Side-chain swaps in an antibody against a DUF427 protein

Target, a DUF427-domain-containing protein from Dothideomycetes: MPIATALVNGHIVASTTTPETVDGNLYFPPSSLTKSYFTPTDTKTHCPYKGDASYYTITTNNTEVKDAAWYYPEPRAGFEKIKGYVAFYKGKAGVEVKNE

Starting antibody Fv: VH: EVQLVESGGGLVQPKGSLKLSCAASGFTFSDANMNWVRQAPGKGLEWVARIQNKLQGSVTYYADSVKDRFTISRDDSQSMLYLQMNNLKTEDTAMYYCVRFLGDYWGQGTSVTVSS VL: DIQMTQSPASLSASVGETVTITCRASGNVKGELAWFQQKQGKSPQLLVYNAKYLFDGVPSRFSGSGSGTQYSLKINSLQPEDFGSYYCQHSYLNQRTFGGGTKLEIK

The two are predicted to dock like this:
């Protein structure tokens, strides 16, 4: 049974066997986060399909990755399954997502 | 007002190369997943390539028919999407559309003709 | 890869009629399916996303339905502006595949 895992600078920040997949991205349930690593930011982006995304900065002790993860607190119709779920910004250095 | 304006089409010989451009305005380009979709004369729509938004790492995906010959890229500072087309074949003849996200906005298209 | 088979390839109908266009996927696309309209000489426009949700500004006479491998677009009470070509597209995972299209013509 595969385990979805998000790592930031080598630290596991989320792990679950029940991710959602939307548009090719893994979305982690809020309960799967090690929340002490996550700090909400004021960054917002808009998707005409999913709605407005909010972001977390992830800090692993001495290292900070700004806006390293996103979530949709109030997704538009059709995306209810990812409400509050967290996806990770694979394009930032130090951010890794696996599903093995 | 969202605008997508394609350019760079034209007549090219088989095995030649061509680079298409799409100038985007009226939205935050770096937030958008972008696609190229083509339509051969009198035929249906065919997806060509996709590039994810900057925050998701600009990861690229290609249709099997163009894999290893075409390269999609983006310049977020200039709000430009590109399609580099190499080793062109007559079956690549089509109108090429720049498409935002899953298709909420489409450009007017740029025409590519691959003919001897 | 998941293939899309769209039917019919062409359809003639009169203003005021109701028509249905179908798409069948060769595998489960989990409802990640869109419908597009393309009028002659124009770029396509999005009608429906995620199988059944109307995109902003699309008239309520359009409706989408389906799940798994079978999907439909229904157009109630056809209007003159509805004639043109229609395409389904799945967006499951990292794939994007259009159906072959349906040309809707005035009878």
């Amino acid at each position: 049974m595969p385990i979805a895992t998000a790592l930031v600078n080598g630290h596991i920040v989320a792990s679950t066997t029940t991710p959602e997949t939307v548009d090719g991205n893994l979305y982690f349930p809020p309960s799967s986060l090690t929340k002490s690593y996550f700090t909400p930011t004021d960054t917002k982006t808009h998707c005409p399909y999913k709605g407005d995304a909010s972001y977390y900065t992830i800090t692993t002790n001495n290292t900070e990755v700004k806006d390293a993860a996103w979530y949709y607190p109030e997704p538009r119709a059709g995306f209810e399954k990812i409400k509050g779920y967290v996806a990770f910004y694979k394009g930032k250095a130090g951010v890794e997502v696996k599903n093995e | 007002e969202v605008q997508l304006v394609e350019s760079g089409g034209g007549l090219v010989q088989p095995k030649g190369s061509l680079k298409l451009s799409c100038a985007a305005s009226g939205f935050t380009f770096s937030d958008a997943n972008m696609n190229w979709v083509r339509q051969a004369p009198g035929k249906g729509l065919e997806w060509v390539a996709r590039i994810q938004n900057k925050l998701q790492g600009s990861v690229t995906y290609y249709a099997d028919s163009v894999k290893d010959r075409f390269t999609i890229s983006r310049d977020d500072s200039q709000s430009m999407l590109y399609l580099q087309m190499n080793n062109l074949k007559t079956e690549d003849t089509a109108m090429y559309y720049c498409v935002r996200f899953l298709g909420d906005y489409w450009g007017q298209g740029t025409s590519v003709t691959v003919s001897s | 890869d998941i293939q899309m088979t769209q039917s019919p390839a062409s359809l003639s109908a009169s203003v005021g009629e109701t028509v249905t266009i179908t798409c069948r996927a060769s595998g489960n696309v989990k409802g990640e399916l869109a419908w597009f309209q393309q009028k002659q000489g124009k770029s396509p426009q999005l009608l429906v996303y995620n199988a059944k949700y109307l995109f902003d500004g699309v008239p309520s006479r359009f409706s989408g339905s389906g799940s798994g491998t079978q999907y439909s677009l229904k157009i109630n009470s056809l209007q003159p502006e509805d004639f043109g070509s229609y395409y389904c597209q799945h967006s499951y995972l990292n794939q994007r595949t259009f159906g072959g299209g349906t040309k809707l013509e005035i009878k």

The site on the target is mostly loops, including those around Asp23, from Thr45 to Lys50 and from Ala77 to Lys81, with Tyr55 and Trp70 on strands. Residues are numbered sequentially along each chain, not by an antibody convention. All structures and binding outcomes here are computed, and none is measured.

1. Problem: Light-chain Tyr49 touches target Tyr49 and Phe79 and hydrogen-bonds to the target's Ala77 backbone, while light-chain Tyr53 rests on target Ala77 and Gly78. Would methionine in place of light-chain Tyr49 and glutamine in place of light-chain Tyr53 make a stronger or weaker candidate? Solution: Weaker, by prediction. No reliable binding arrangement emerges. One or both rings probably help seat these target loops.

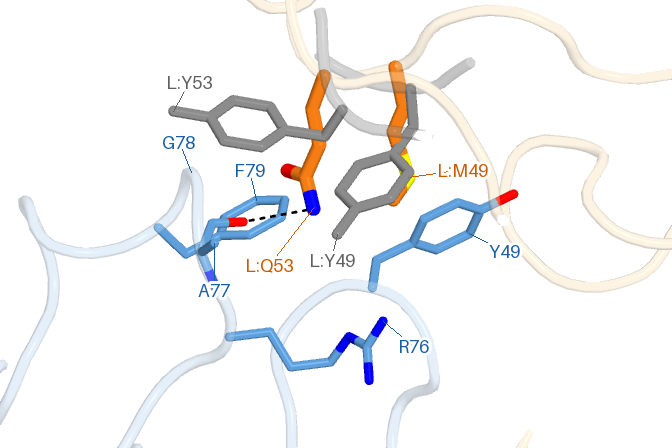
Light-chain methionine 49 and glutamine 53 near target Tyr49 and Arg76 to Phe79, with old side chains gray, new ones orange and target residues blue. Only one of the repeated predictions is pictured each time, with dashes for its possible hydrogen bonds; a bond that most other predictions lack is treated as absent in the text.

2. Problem: Heavy-chain Asn53 has no lasting contact, while heavy-chain Leu55 touches target Tyr55 and Tyr89, its backbone hydrogen-bonding to the latter. With methionine in place of Asn53 and alanine in place of Leu55, would the antibody hold more firmly? Solution: Yes, it is predicted to, and this variant becomes the current lead. Met53 reaches target Thr45, Ala55 keeps target Tyr55, and heavy-chain Gln56 gains hydrogen bonds to target Tyr55 and Tyr72. These additions may explain the gain, but neither swap can take sole credit.

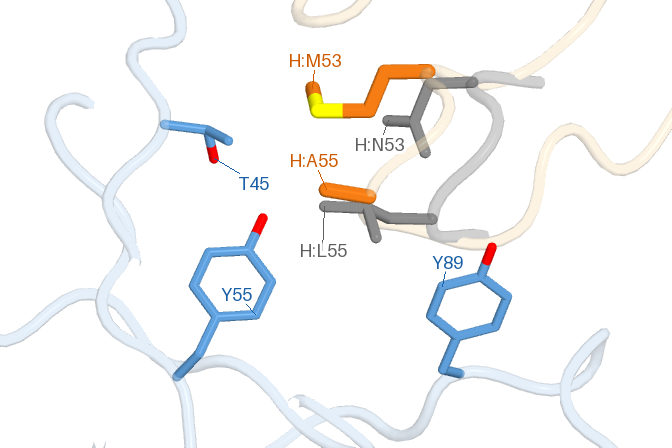
Heavy-chain methionine 53 and alanine 55, with target Thr45, Tyr55 and Tyr89.

3. Problem: Heavy-chain Gly57 grazes target Tyr89 and Gly91. Is the effect on affinity of methionine in place of Gly57 positive, negative or null? Solution: Strongly negative, as computed. The complex cannot be modelled with confidence. The loop may need glycine's flexibility or lack room for a side chain.

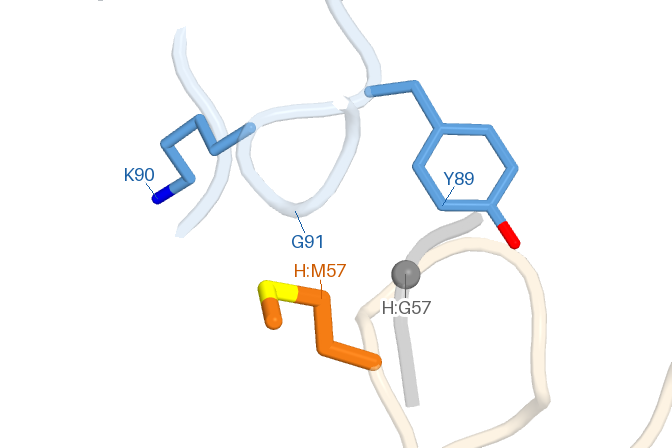
Methionine in place of heavy-chain Gly57, with target Tyr89, Lys90 and Gly91.

4. Problem: Heavy-chain Arg100 brushes target Pro48, and light-chain Phe55 lies against target Tyr49. Would glycine in place of Arg100 and methionine in place of Phe55 strengthen or weaken binding? Solution: The prediction is weaker binding. Neither new residue keeps a contact, and the backbones of heavy-chain Gly103 and Asp104 lose their hydrogen bonds to target Tyr49. Either swap could be loosening the fit around that ring.

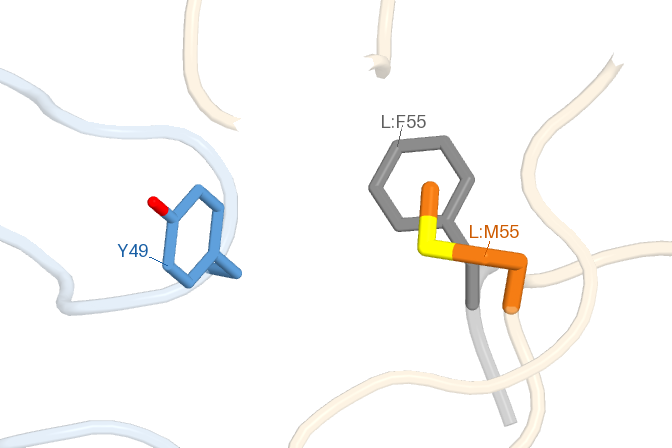
Methionine in place of light-chain Phe55, with target Tyr49.

5. Problem: Heavy-chain Gln56 hydrogen-bonds to target Tyr55 and Tyr72 and leans on target Trp70. With valine in place of Gln56, would the grip be firmer? Solution: No, the predicted grip is far weaker. No dependable pose is found, plausibly because short, nonpolar valine cannot replace the amide's hydrogen bonds.

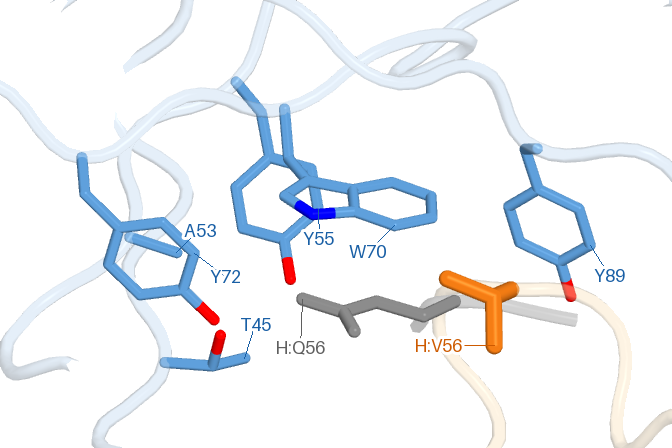
Valine in place of heavy-chain Gln56, overlaid on the current lead's pose, with target Tyr55, Trp70 and Tyr72.

6. Problem: The backbone of heavy-chain Gly103 hydrogen-bonds to target Tyr49. Is isoleucine in place of Gly103 positive, negative or neutral for affinity? Solution: Negative, in the model. Isoleucine only skims that tyrosine, without the bond. A branched side chain may distort this part of the loop.

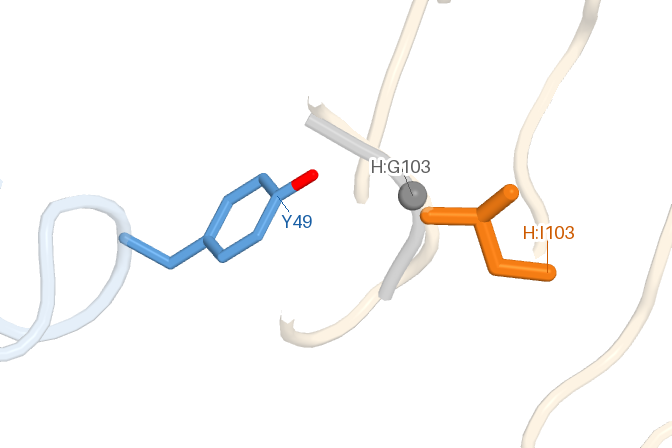
Isoleucine in place of heavy-chain Gly103, with target Tyr49.

7. Problem: Heavy-chain Asp31 sits against target Thr45. Would tyrosine in place of Asp31 give a stronger or weaker candidate? Solution: Weaker, as modelled. Tyrosine keeps the contact, but heavy-chain Gln56 loses its bonds to target Tyr55 and Tyr72, and light-chain Leu93 leaves target Thr21. The larger ring may shift the antibody on the site.

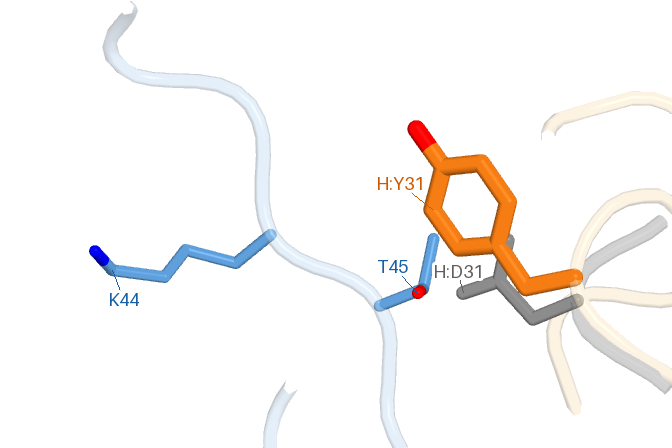
Tyrosine in place of heavy-chain Asp31, with target Lys44 and Thr45.

8. Problem: Heavy-chain Ala55 touches target Tyr55. With valine in place of Ala55, would the antibody hold more firmly? Solution: No, less firmly, by prediction. Valine keeps that contact and adds a backbone hydrogen bond to target Tyr89. However, heavy-chain Gln56 loses its tyrosine bonds, and heavy-chain Arg50 its salt bridge to target Asp23. Branching so near the backbone may reposition the loop.

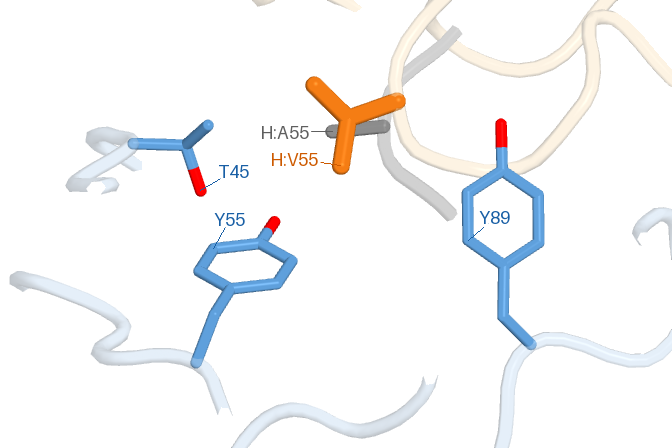
Valine in place of heavy-chain Ala55, with target Thr45, Tyr55 and Tyr89.

9. Problem: Heavy-chain Ala55 meets target Tyr55, and heavy-chain Phe101 covers target Cys47, Pro48 and Tyr49. What is the effect on affinity of leucine in place of Ala55 plus glutamine in place of Phe101? Solution: The computed effect is negative. Leu55 retains its neighbor, but Gln101 misses target Cys47, and the heavy-chain Arg50 salt bridge disappears. A polar amide probably suits this nonpolar patch poorly, though the swaps are not separated here.

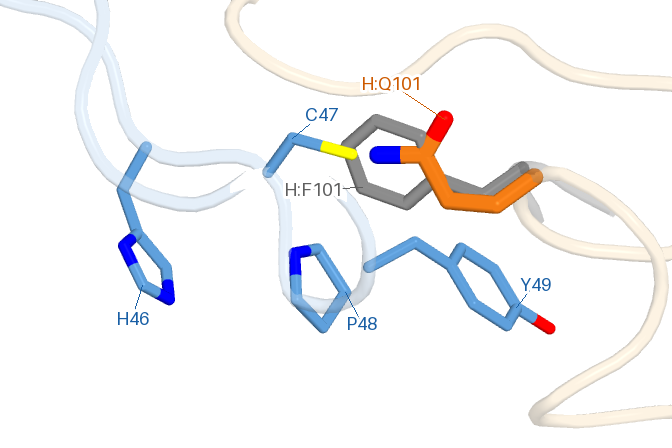
Glutamine in place of heavy-chain Phe101, with target His46 to Tyr49.

10. Problem: Heavy-chain Leu102 contacts target Tyr49, while light-chain Leu93 touches target Thr21 and shares a backbone hydrogen bond with target Gly24. Would tyrosine in place of Leu102 and proline in place of Leu93 make a stronger or weaker candidate? Solution: Far stronger, by prediction, and both swaps enter the current lead. Tyr102 lies against target Tyr49 and Asp23 and hydrogen-bonds to the latter, while Pro93 keeps the backbone bond. Heavy-chain Arg50 loses its salt bridge and heavy-chain Gly103 its hydrogen bond. Tyrosine may compensate by bridging target loops, and proline by stiffening its own.

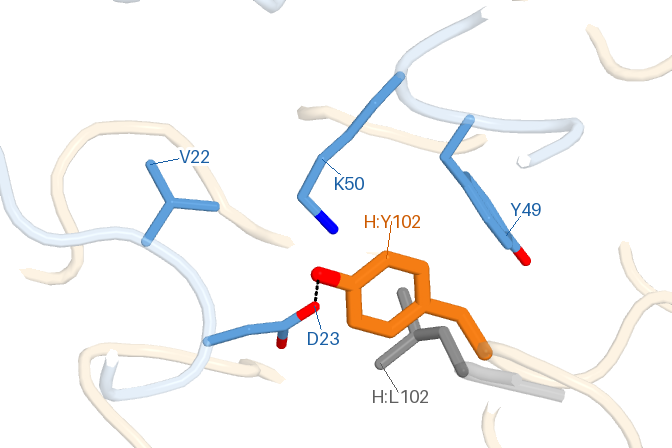
Tyrosine in place of heavy-chain Leu102, with target Val22, Asp23, Tyr49 and Lys50.

11. Problem: Heavy-chain Arg50 now rests on target Asp23 and hydrogen-bonds to its backbone. With tryptophan in place of Arg50, would the hold be firmer? Solution: Yes, the modelled hold is firmer, making this the current lead. Tryptophan presses against the aspartate without that bond, and heavy-chain Tyr61 parts from target Gly24. The contacts alone do not explain the gain; perhaps the rigid ring fills the space better.

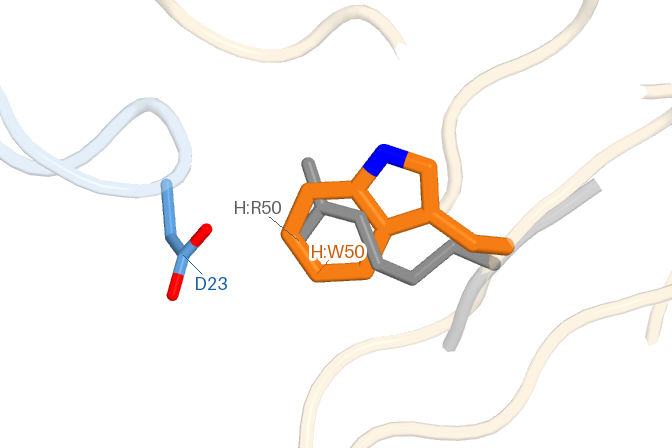
Tryptophan in place of heavy-chain Arg50, with target Asp23.

12. Problem: Heavy-chain Trp50 touches target Asp23. Heavy-chain Tyr102 now hydrogen-bonds to target Asp23 and Lys50 and contacts target Tyr49 and Phe79. Is the effect of arginine in place of Trp50 with phenylalanine in place of Tyr102 positive, negative or null? Solution: Strongly negative for predicted affinity. Arg50 forms a salt bridge with target Asp23, but Phe102 keeps only target Tyr49, and heavy-chain Gln52 and Gln56 lose hydrogen bonds. The drop exceeds the earlier gain from tryptophan, suggesting that the tyrosine hydroxyl matters.

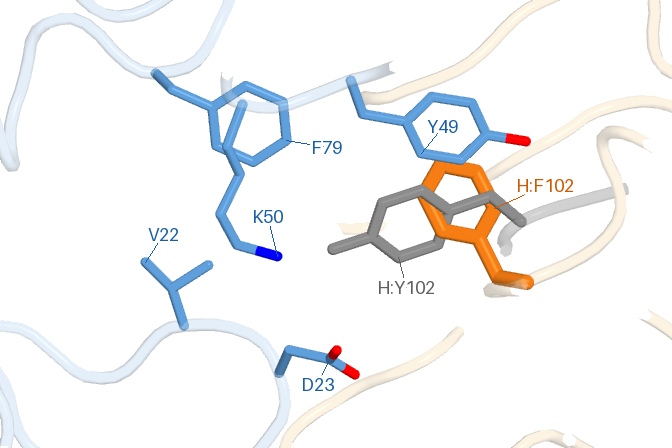
Phenylalanine in place of heavy-chain Tyr102, with target Asp23, Tyr49, Lys50 and Phe79.

13. Problem: In the current lead, heavy-chain Gly103 only grazes target Tyr49. Would isoleucine in place of Gly103 be stronger or weaker in this setting? Solution: Weaker again, as computed. Isoleucine finds no stable partner, and backbone bonds vanish between heavy-chain Asp104 and target Tyr49, and between light-chain Pro93 and target Asp23. Glycine's value therefore seems to lie in the loop shape it allows.

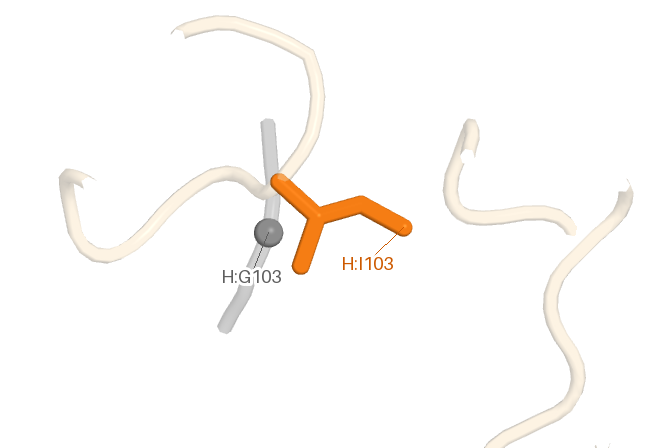
Isoleucine in place of heavy-chain Gly103, with no target residue near enough to draw.

14. Problem: Heavy-chain Phe101 spans target Cys47 to Tyr49, and light-chain Tyr49 also meets target Tyr49. With methionine in place of Phe101 and leucine in place of light-chain Tyr49, would the antibody hold more firmly? Solution: No, it is expected to hold far less firmly. Both replacements touch only target Tyr49, and heavy-chain Asp31, Ala55 and Gln56 lose contacts with target Thr45 or Tyr55. Flat rings probably seat the antibody better, though the blame cannot be divided.

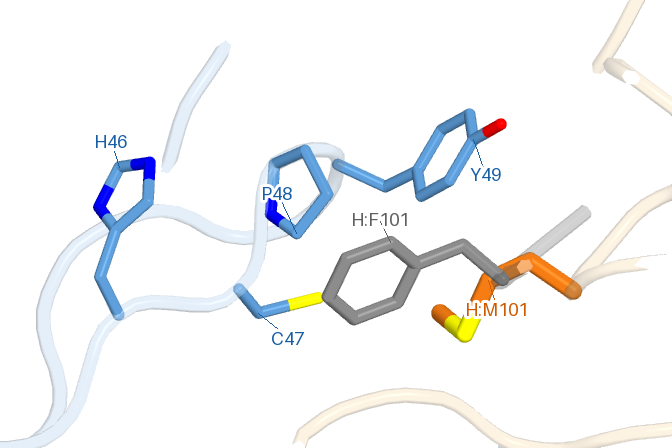
Methionine in place of heavy-chain Phe101, with target His46 to Tyr49.

15. Problem: Heavy-chain Ala55 still rests on target Tyr55. Is the effect on affinity of leucine in place of Ala55, by itself, positive, negative or null? Solution: Positive, by prediction, and the swap is kept. Leucine reaches target Thr45 as well as Tyr55, heavy-chain Met53 regains target Thr45, and light-chain Tyr49 hydrogen-bonds to the target's Ala77 backbone. Leucine branches farther out than valine and may add packing without disturbing the loop. This also points to glutamine as the trouble in variant 9, although the surrounding sequence differs.

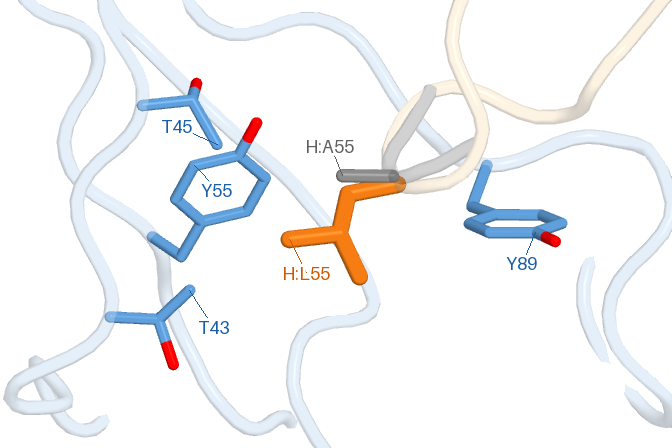
Leucine in place of heavy-chain Ala55, with target Thr43, Thr45, Tyr55 and Tyr89.

The best design overall is variant 15: VH: EVQLVESGGGLVQPKGSLKLSCAASGFTFSDANMNWVRQAPGKGLEWVAWIQMKLQGSVTYYADSVKDRFTISRDDSQSMLYLQMNNLKTEDTAMYYCVRFYGDYWGQGTSVTVSS VL: DIQMTQSPASLSASVGETVTITCRASGNVKGELAWFQQKQGKSPQLLVYNAKYLFDGVPSRFSGSGSGTQYSLKINSLQPEDFGSYYCQHSYPNQRTFGGGTKLEIK

It differs from the start by heavy-chain Trp50, Met53 and Tyr102 and light-chain Pro93, with heavy-chain Leu55 restored. It is predicted to bind far better than the start, through a confidently modelled interface.

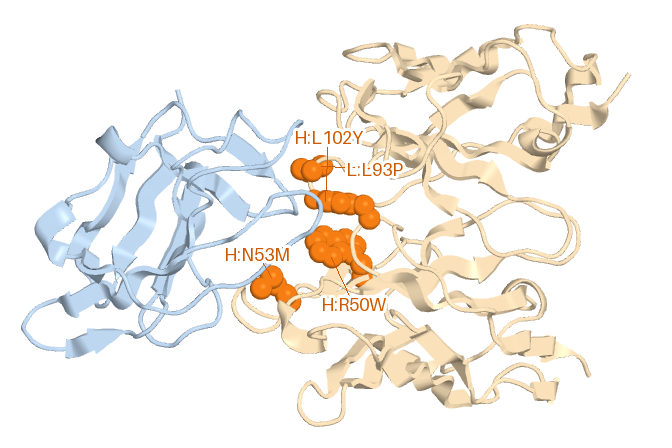
The final complex, with the target pale blue, the antibody pale orange and side chains that differ from the start as orange spheres.

The predictions favor a binder that surrounds target Tyr49 with aromatic rings, supplied by heavy-chain Phe101 and Tyr102 and light-chain Tyr49 and Phe55, though the evidence for each comes from paired swaps. At target Asp23, they favor the hydroxyl of heavy-chain Tyr102 and tryptophan over arginine at heavy-chain 50, while light-chain Arg96 provides a salt bridge. Around target Thr45, Tyr55 and Tyr72, the preferred heavy-chain set combines nonpolar Met53 and Leu55 with a hydrogen-bonding Gln56.

The predictions argue against bulk at heavy-chain Gly57 and Gly103, valine at heavy-chain 55 or 56, tyrosine at heavy-chain 31, and giving up the interface rings. A new contact is best judged together with what it displaces, especially the hydrogen bonds of heavy-chain Gln56 and the backbone bond from heavy-chain Asp104 to target Tyr49.